# Reading a minibinder interface on Pichia 4a-hydroxytetrahydrobiopterin dehydratase

A tryptophan stands out at this site on Pichia 4a-hydroxytetrahydrobiopterin dehydratase, on a helix that continues through small and hydrophobic residues to a basic patch. An 88-residue minibinder covers it with a helix and a sheet. All structures and binding effects here come from computation, not measurement.

Target: MKLNALQIKTLAAAVPKWQFVPAITDNACDKLTRKYQFRSFEESWCFLTRVAMKSHKLGHHPLIKNLYNVVELELTTHNVQGLSELDFKMAKSIEKAANQLGVKD

Starting binder: DEEVEIEVELEAESFDEFMDRIDEFAMEFARLFKRKKRRVSMRVRARVGGKEYRVEFSAYADEGKLSLKLFKGDRLVFRLTFALKKHD

Folding the sequences together gives this model.
């Protein structure tokens, strides 16, 4: 369910470009964040569509910000007030989709 | 004012196949959006292992909206909507 610090460190090795953002207050949750830049709007739109479909398939929804060819994503598991294995499973799946679409870092 | 409405029907054996096949339609929609048409919409209906899904893309300059929606049957299960800059 909610991951501890050692579990997070272990799972983060599979998604090294995702950033761990620890909770600052008691009411905040730990988060994973990632910013993607694509070659063009076309790739970013295709990526957003894949994220939408993956979100449905996994039953897990990132916070999404998009500005043209840039997509920012934020993952957390609110019902455990932190990070779960589902956040890392989602991040790994999203990273694969971004790479298939030729993401620029 | 140019308006484009595209409807596509397909069948897929799995949701993963549906995801793979959506790429070309998402790309085509994005290209049409970039040509500054007044209204662009695309609806992709898919039967996936006996379940019905629909992806709807729309860019309505007169409403100032760019949208992506996913339906399972008639149920909306995902939505993104962005504001557009008006041309009028």
């Amino acid at each position: 369910m909610k991951l501890n610090a050692l579990q997070i460190k272990t799972l983060a090795a599979a998604v090294p470009k995702w950033q761990f953002v620890p909770a600052i207050t008691d009411n905040a949750c730990d988060k994973l964040t990632r910013k993607y830049q694509f070659r063009s709007f076309e790739e970013s739109w295709c990526f957003l569509t894949r994220v939408a479909m993956k979100s449905h398939k996994l039953g897990h929804h990132p916070l999404i910000k998009n500005l043209y060819n840039v997509v920012e994503l934020e993952l957390t598991t609110h019902n455990v007030q932190g990070l779960s294995e589902l956040d890392f499973k989602m991040a790994k799946s999203i990273e694969k989709a971004a790479n298939q679409l030729g993401v620029k870092d | 004012d140019e308006e484009v409405e595209i409807e596509v029907e397909l069948e897929a054996e799995s949701f993963d196949e549906f995801m793979d096949r959506i790429d070309e339609f998402a790309m085509e929609f994005a290209r049409l959006f970039k040509r500054k048409k007044r209204r662009v919409s695309m609806r992709v209906r898919a039967r996936v292992g006996g379940k019905e899904y629909r992806v709807e893309f729309s860019a309505y300059a007169d409403e100032g909206k760019l949208s992506l929606k996913l339906f399972k049957g008639d149920r909306l299960v995902f939505r993104l909507t962005f504001a557009l800059k008006k041309h009028d």

Residues belong to the binder unless marked as the target's.

## Trial 1: Lys34His and Phe78His

Against the starting design, Lys34His with Phe78His is predicted to bind worse. His34 has only a hydrogen bond to target Glu42 where lysine made a salt bridge, and His78 loses target Ser55. Either could be responsible.

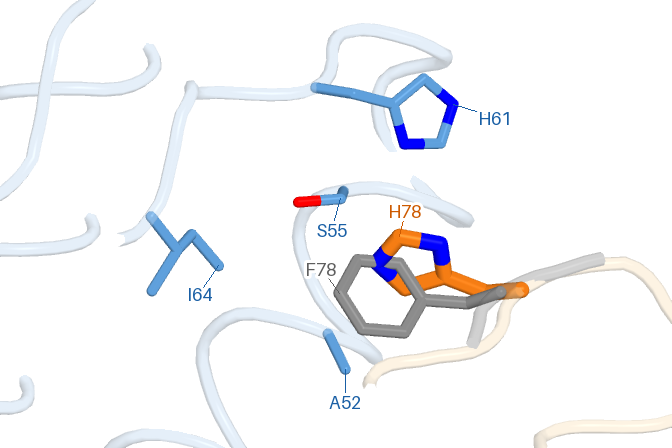
Phe78His beside target Ala52, Ser55 and His61, with the old side chain gray, the new one orange and target residues blue. Each close-up shows one of several predicted models, with close polar atoms joined by dashes; some don't hold up in repeat predictions, and the text doesn't count them.

## Trial 2: Phe29Tyr and Leu80Lys

With Phe29Tyr and Leu80Lys, the binder is expected to bind far less strongly. Tyr29 still meets target Trp45, but Lys80 hardly reaches target Ile64, and the pose shifts. A charge may be unwelcome on this hydrophobic patch.

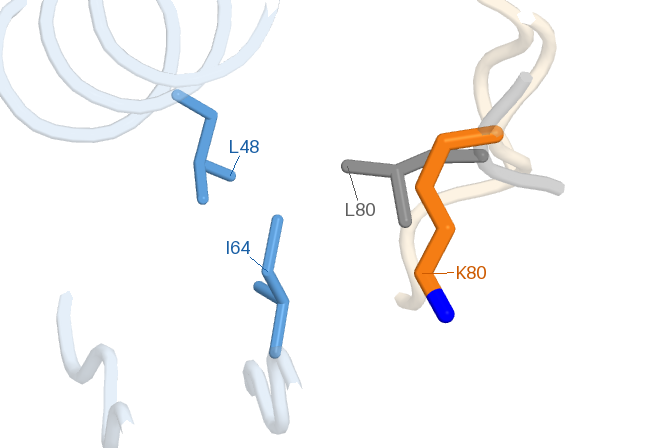
Leu80Lys near target Leu48 and Ile64.

## Trial 3: Lys72Arg and Leu80Val

Lys72Arg plus Leu80Val seems to do little to predicted binding, so the starting design stays. Position 72 only grazes target His56 either way. The shorter Val80 nearly loses target Ile64, but Phe78 picks it up, perhaps compensating.

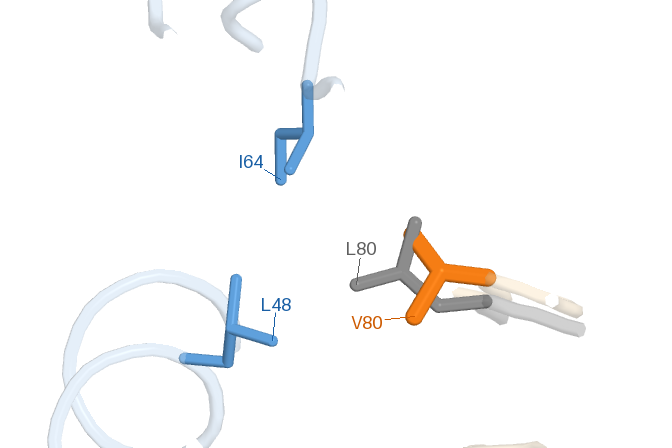
Leu80Val near target Leu48 and Ile64.

## Trial 4: Tyr53Leu and Leu68His

Tyr53Leu with Leu68His comes out far worse in the prediction. His68 hydrogen-bonds to target Thr49 but loses target Leu48, putting a polar ring in largely nonpolar surroundings. Leu53 gives up tyrosine's faint contact with target His56.

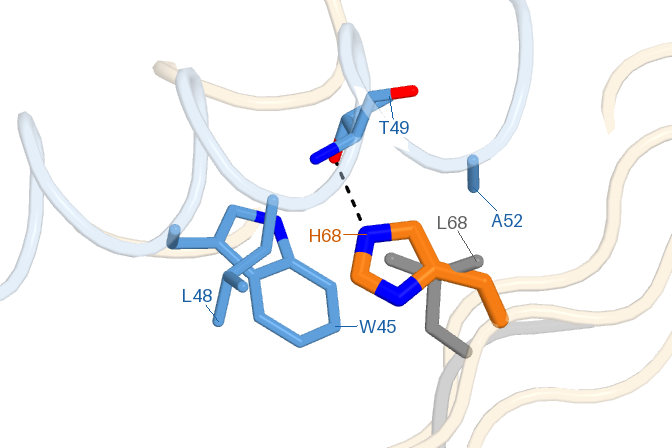
Leu68His among target Trp45, Leu48, Thr49 and Ala52.

## Trial 5: Ala30Leu and Phe82Trp

Given Ala30Leu and Phe82Trp, the binder should bind much less strongly, by prediction. Leu30 loses target Phe41, while Trp82 trades packing on target Asn66 for a hydrogen bond. Both side chains grow beside target Trp45, so crowding is plausible.

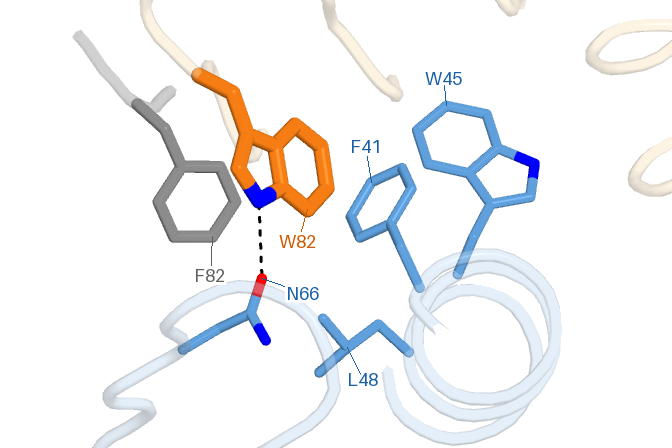
Phe82Trp among target Phe41, Trp45, Leu48 and Asn66.

## Trial 6: Phe15Trp and Ala26Lys

Phe15Trp plus Ala26Lys seems to hurt predicted binding badly, leaving no reliable pose. Phe15 lay against target Met53, His56 and Lys57, and Ala26 against target Cys46. Either larger replacement might not fit.

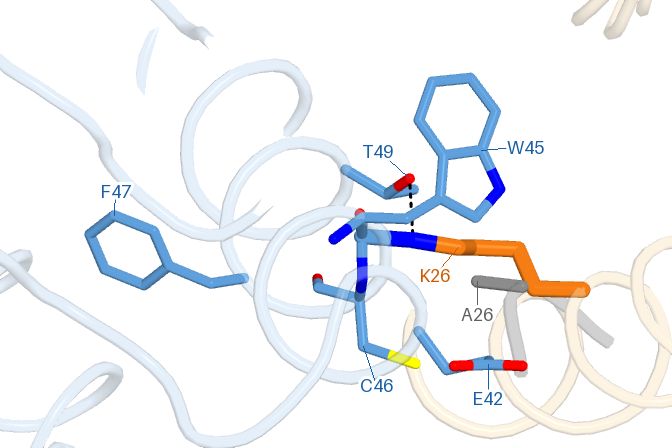
Ala26Lys near target Glu42, Trp45, Cys46 and Thr49.

## Trial 7: Asp16Glu and Tyr53Arg

Asp16Glu with Tyr53Arg is computed to be far worse, and the binder cannot be placed confidently. Asp16 paired with target Lys57, and glutamate keeps that charge. Tyr53 only brushed target His56, so the old contacts explain little.

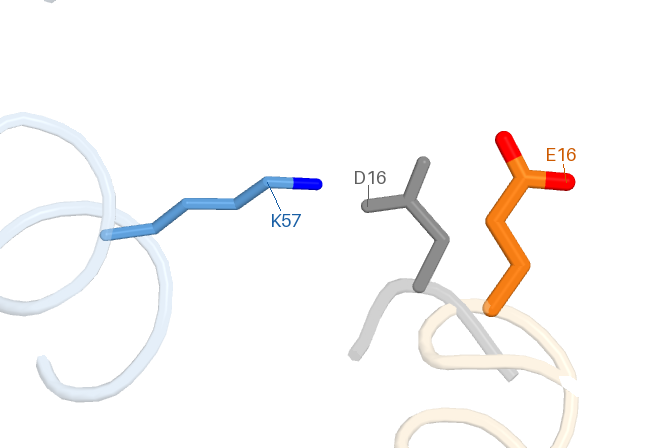
Asp16Glu beside target Lys57.

## Trial 8: Val44Ile and Leu68Phe

Make Val44Ile and Leu68Phe, and predicted binding becomes much weaker. Phe68 keeps target Trp45 and Thr49 and exchanges target Leu48 for Ala52. Position 44 has no lasting target contact either way, though extra bulk there could disturb the binder's own packing.

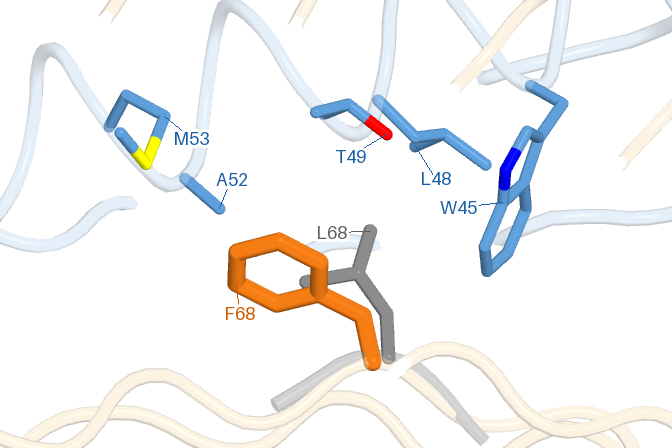
Leu68Phe among target Trp45, Leu48, Thr49, Ala52 and Met53.

## Trial 9: Phe29Tyr and Phe78Ile

Phe29Tyr plus Phe78Ile appears to cost a great deal of predicted binding. Ile78 keeps target Ala52 but leaves target Ser55 and His61 for His56. Tyr29 still touches target Trp45, yet it also featured in trial 2's large drop, making its hydroxyl a suspect.

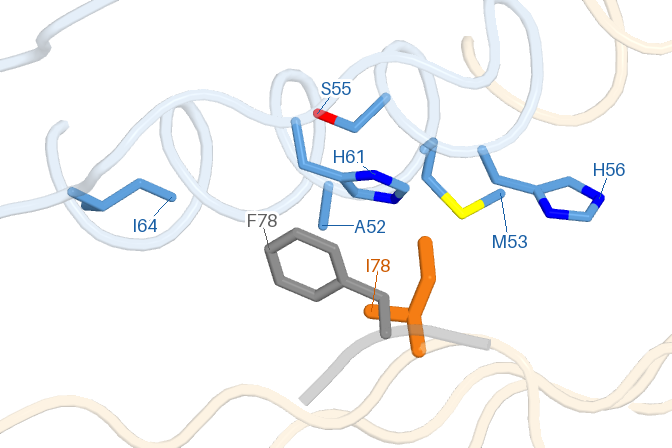
Phe78Ile among target Ala52, Ser55, His56 and His61.

## Trial 10: Met19Trp and Ser67Tyr

Met19Trp with Ser67Tyr is predicted to be far worse, with no dependable pose. Flexible Met19 rested on target Met53 and Lys54, where a rigid indole may not fit. Ser67 only skimmed target Trp45.

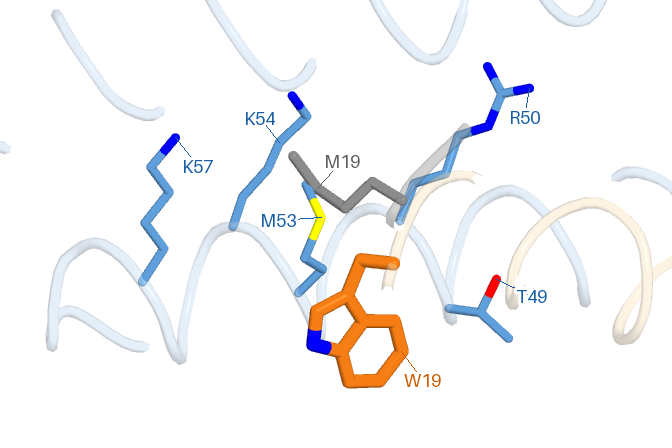
Met19Trp near target Arg50, Met53 and Lys54.

## Trial 11: Phe15Val and Leu68Tyr

With Phe15Val and Leu68Tyr, the binder is expected to bind far more weakly, and its placement is uncertain. Valine probably cannot span target Met53, His56 and Lys57 as Phe15 did. Tyr68 would bring a hydroxyl where leucine packed on target Trp45, Leu48 and Thr49.

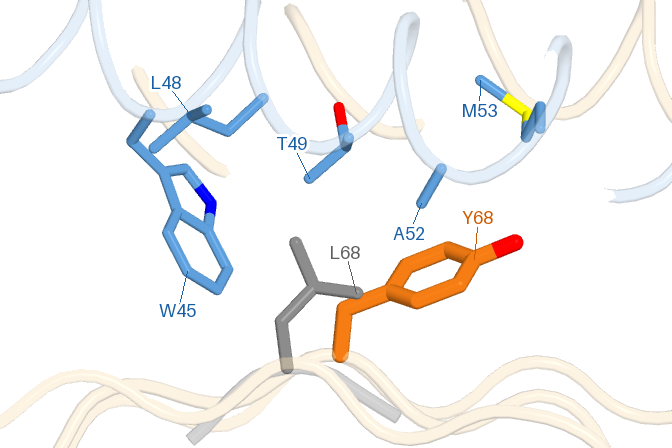
Leu68Tyr among target Trp45, Leu48 and Thr49.

## Trial 12: Asp20Gln and Lys34Glu

Asp20Gln plus Lys34Glu seems to leave predicted binding about the same, and is not kept. The salt bridges to target Arg50 and Glu42 go. However, Glu34 hydrogen-bonds to target Tyr68 and Arg31 now pairs with target Glu42, which may offset the loss.

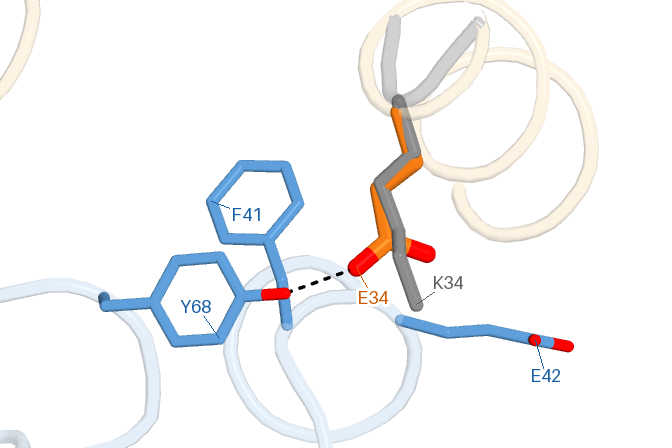
Lys34Glu near target Phe41, Glu42 and Tyr68.

## Trial 13: Met19Glu and Asp23Val

Met19Glu with Asp23Val is predicted to bind better, and becomes the best design so far. Glu19 keeps methionine's packing on target Met53 and Lys54 and adds salt bridges to target Arg50 and Lys54. Val23 packs on target Arg50 instead of pairing with it, and Ala26 gains a backbone hydrogen bond to target Trp45. The acid seems better placed at 19, though neither edit is tested alone.

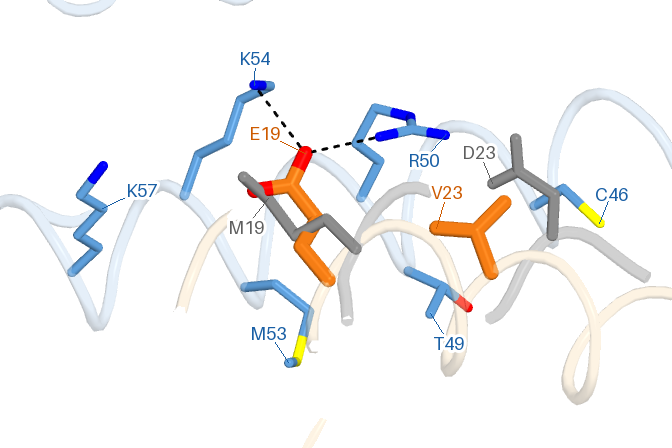
Met19Glu and Asp23Val near target Arg50, Met53 and Lys54.

## Trial 14: Phe18Leu and Val23Pro

Add Phe18Leu and Val23Pro to that design, and it is expected to bind much less strongly. Leu18 nearly loses target Met53. Pro23 reaches target Thr49 and Met53, but proline can distort a helix, and both Glu19's bridge to target Arg50 and Ala26's hydrogen bond disappear.

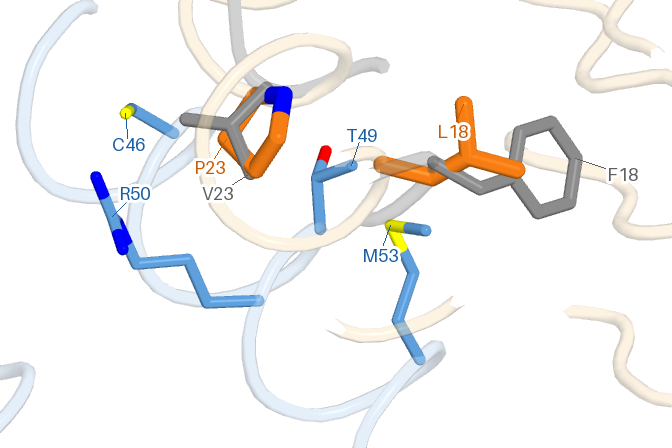
Val23Pro and Phe18Leu near target Thr49, Arg50 and Met53.

## Trial 15: Val23Trp and Leu80Tyr

Val23Trp plus Leu80Tyr seems to hurt predicted binding severely. Trp23 keeps target Arg50 and stretches to target Leu101. Tyr80 leaves target Trp45 and Leu48, where leucine packs in the best design so far, for target Ile64 and Asn66. Ala26 also stops packing on target Trp45, so the bulk may loosen the fit.

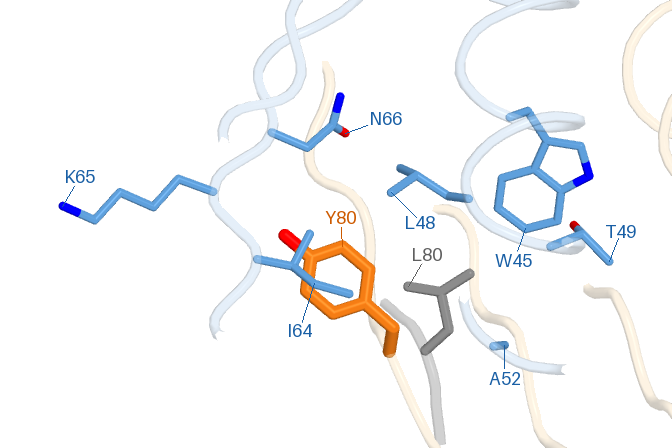
Leu80Tyr among target Trp45, Leu48, Ile64 and Asn66.

## Trial 16: Leu68Phe and Ala83Phe

Leu68Phe with Ala83Phe is computed to be better, and both carry forward. Leu68 had been packing only on target Thr49, whereas Phe68 spans target Trp45, Thr49, Ala52 and Met53. Phe83 keeps alanine's backbone hydrogen bonds to target Asn66 and Tyr68. Broader packing may explain the gain, but Leu68Phe was part of trial 8's large drop, so its partner edit or the background evidently matters.

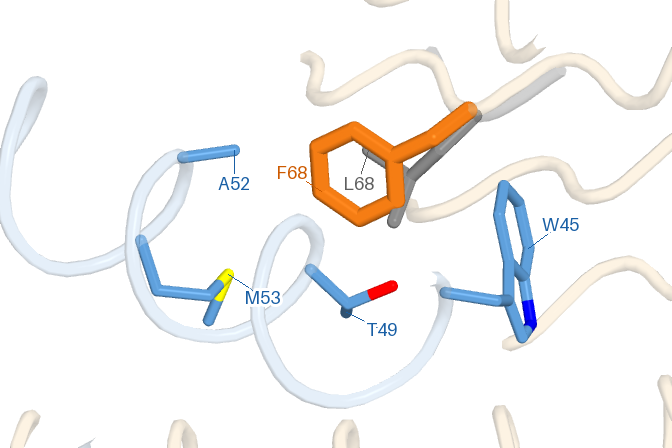
Leu68Phe among target Trp45, Thr49, Ala52 and Met53.

## Trial 17: Ser67Met and Phe78His

With Ser67Met and Phe78His, the binder is expected to bind about as strongly, so neither is kept. Met67, like serine, only skims target Trp45. His78 again loses target Ser55 but holds target Ala52 and His61, suggesting another flat ring can serve here.

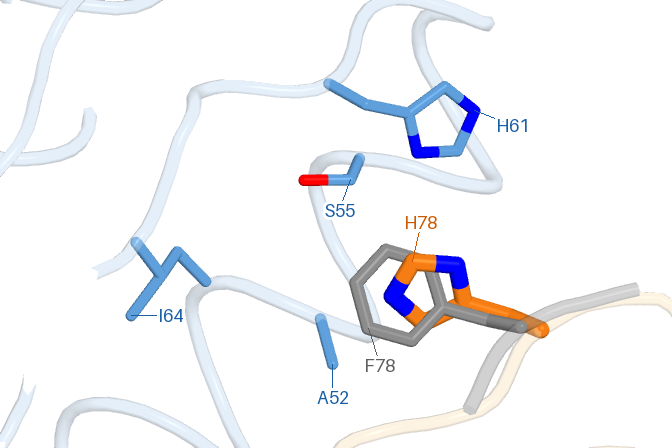
Phe78His beside target Ala52, Ser55 and His61.

## Trial 18: Ser67Ile and Phe82Gln

Ser67Ile plus Phe82Gln makes little apparent difference to predicted binding, and is not kept. Ile67 stays marginal. Gln82 retains packing on target Trp45 and Leu48 and hydrogen-bonds to target Ser44 and the backbone of target Phe41 and Tyr68, possibly making up for the lost ring.

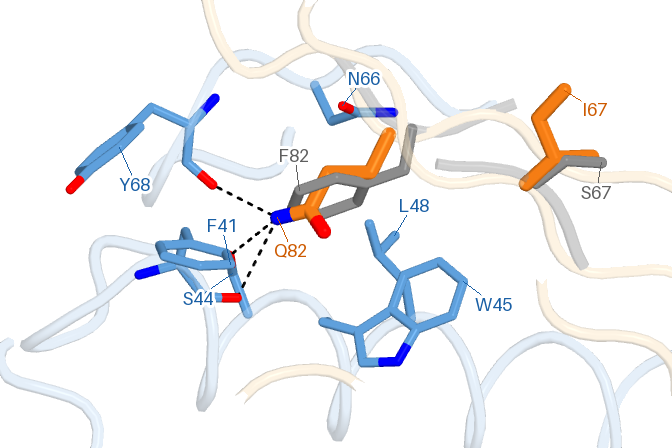
Phe82Gln and Ser67Ile near target Phe41, Ser44, Trp45 and Tyr68.

## What this target wants

The best design overall comes from trial 16 and carries Met19Glu, Asp23Val, Leu68Phe and Ala83Phe. It is predicted to bind far better than the start, with a confidently modelled interface.

Final binder: DEEVEIEVELEAESFDEFEDRIVEFAMEFARLFKRKKRRVSMRVRARVGGKEYRVEFSAYADEGKLSFKLFKGDRLVFRLTFFLKKHD

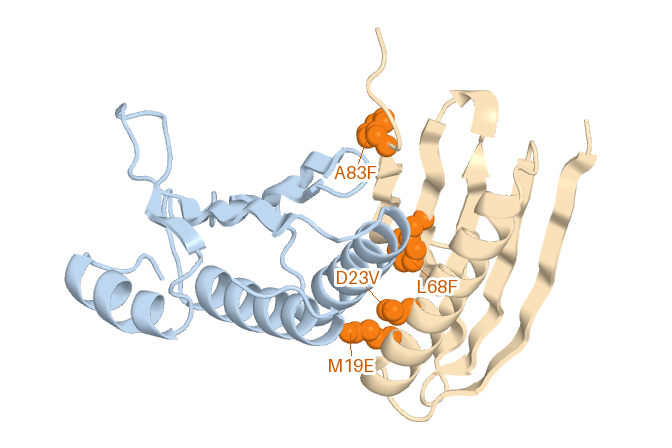
The final complex, with the target pale blue, the binder pale orange and the changed side chains as orange spheres.

The predictions favor hydrophobic cover along the target helix. Phe29, Phe57, Leu66 and Phe82 gather around target Trp45, with small Ala26 tucked against it. Phe15, Phe18, Ile22 and Leu70 cover target Met53, and Phe68 links the two patches. Position 78 seems to suit a flat ring and 80 an aliphatic side chain, while 82 can also take glutamine.

They also favor acids facing the basic patch: Asp16 at target Lys57, and Glu19 between target Arg50 and Lys54, with Val23 packing alongside. At the other end, the backbone of residue 83 hydrogen-bonds to target Asn66 and Tyr68.

Because edits came in pairs, the warnings are tentative. The predictions argue against extra bulk at 19, 26 and 30, proline at 23, tryptophan at 23 or 82, replacing Phe15 or Phe18, and tyrosine, histidine or lysine where tried in the hydrophobic contacts at 29, 68 and 80.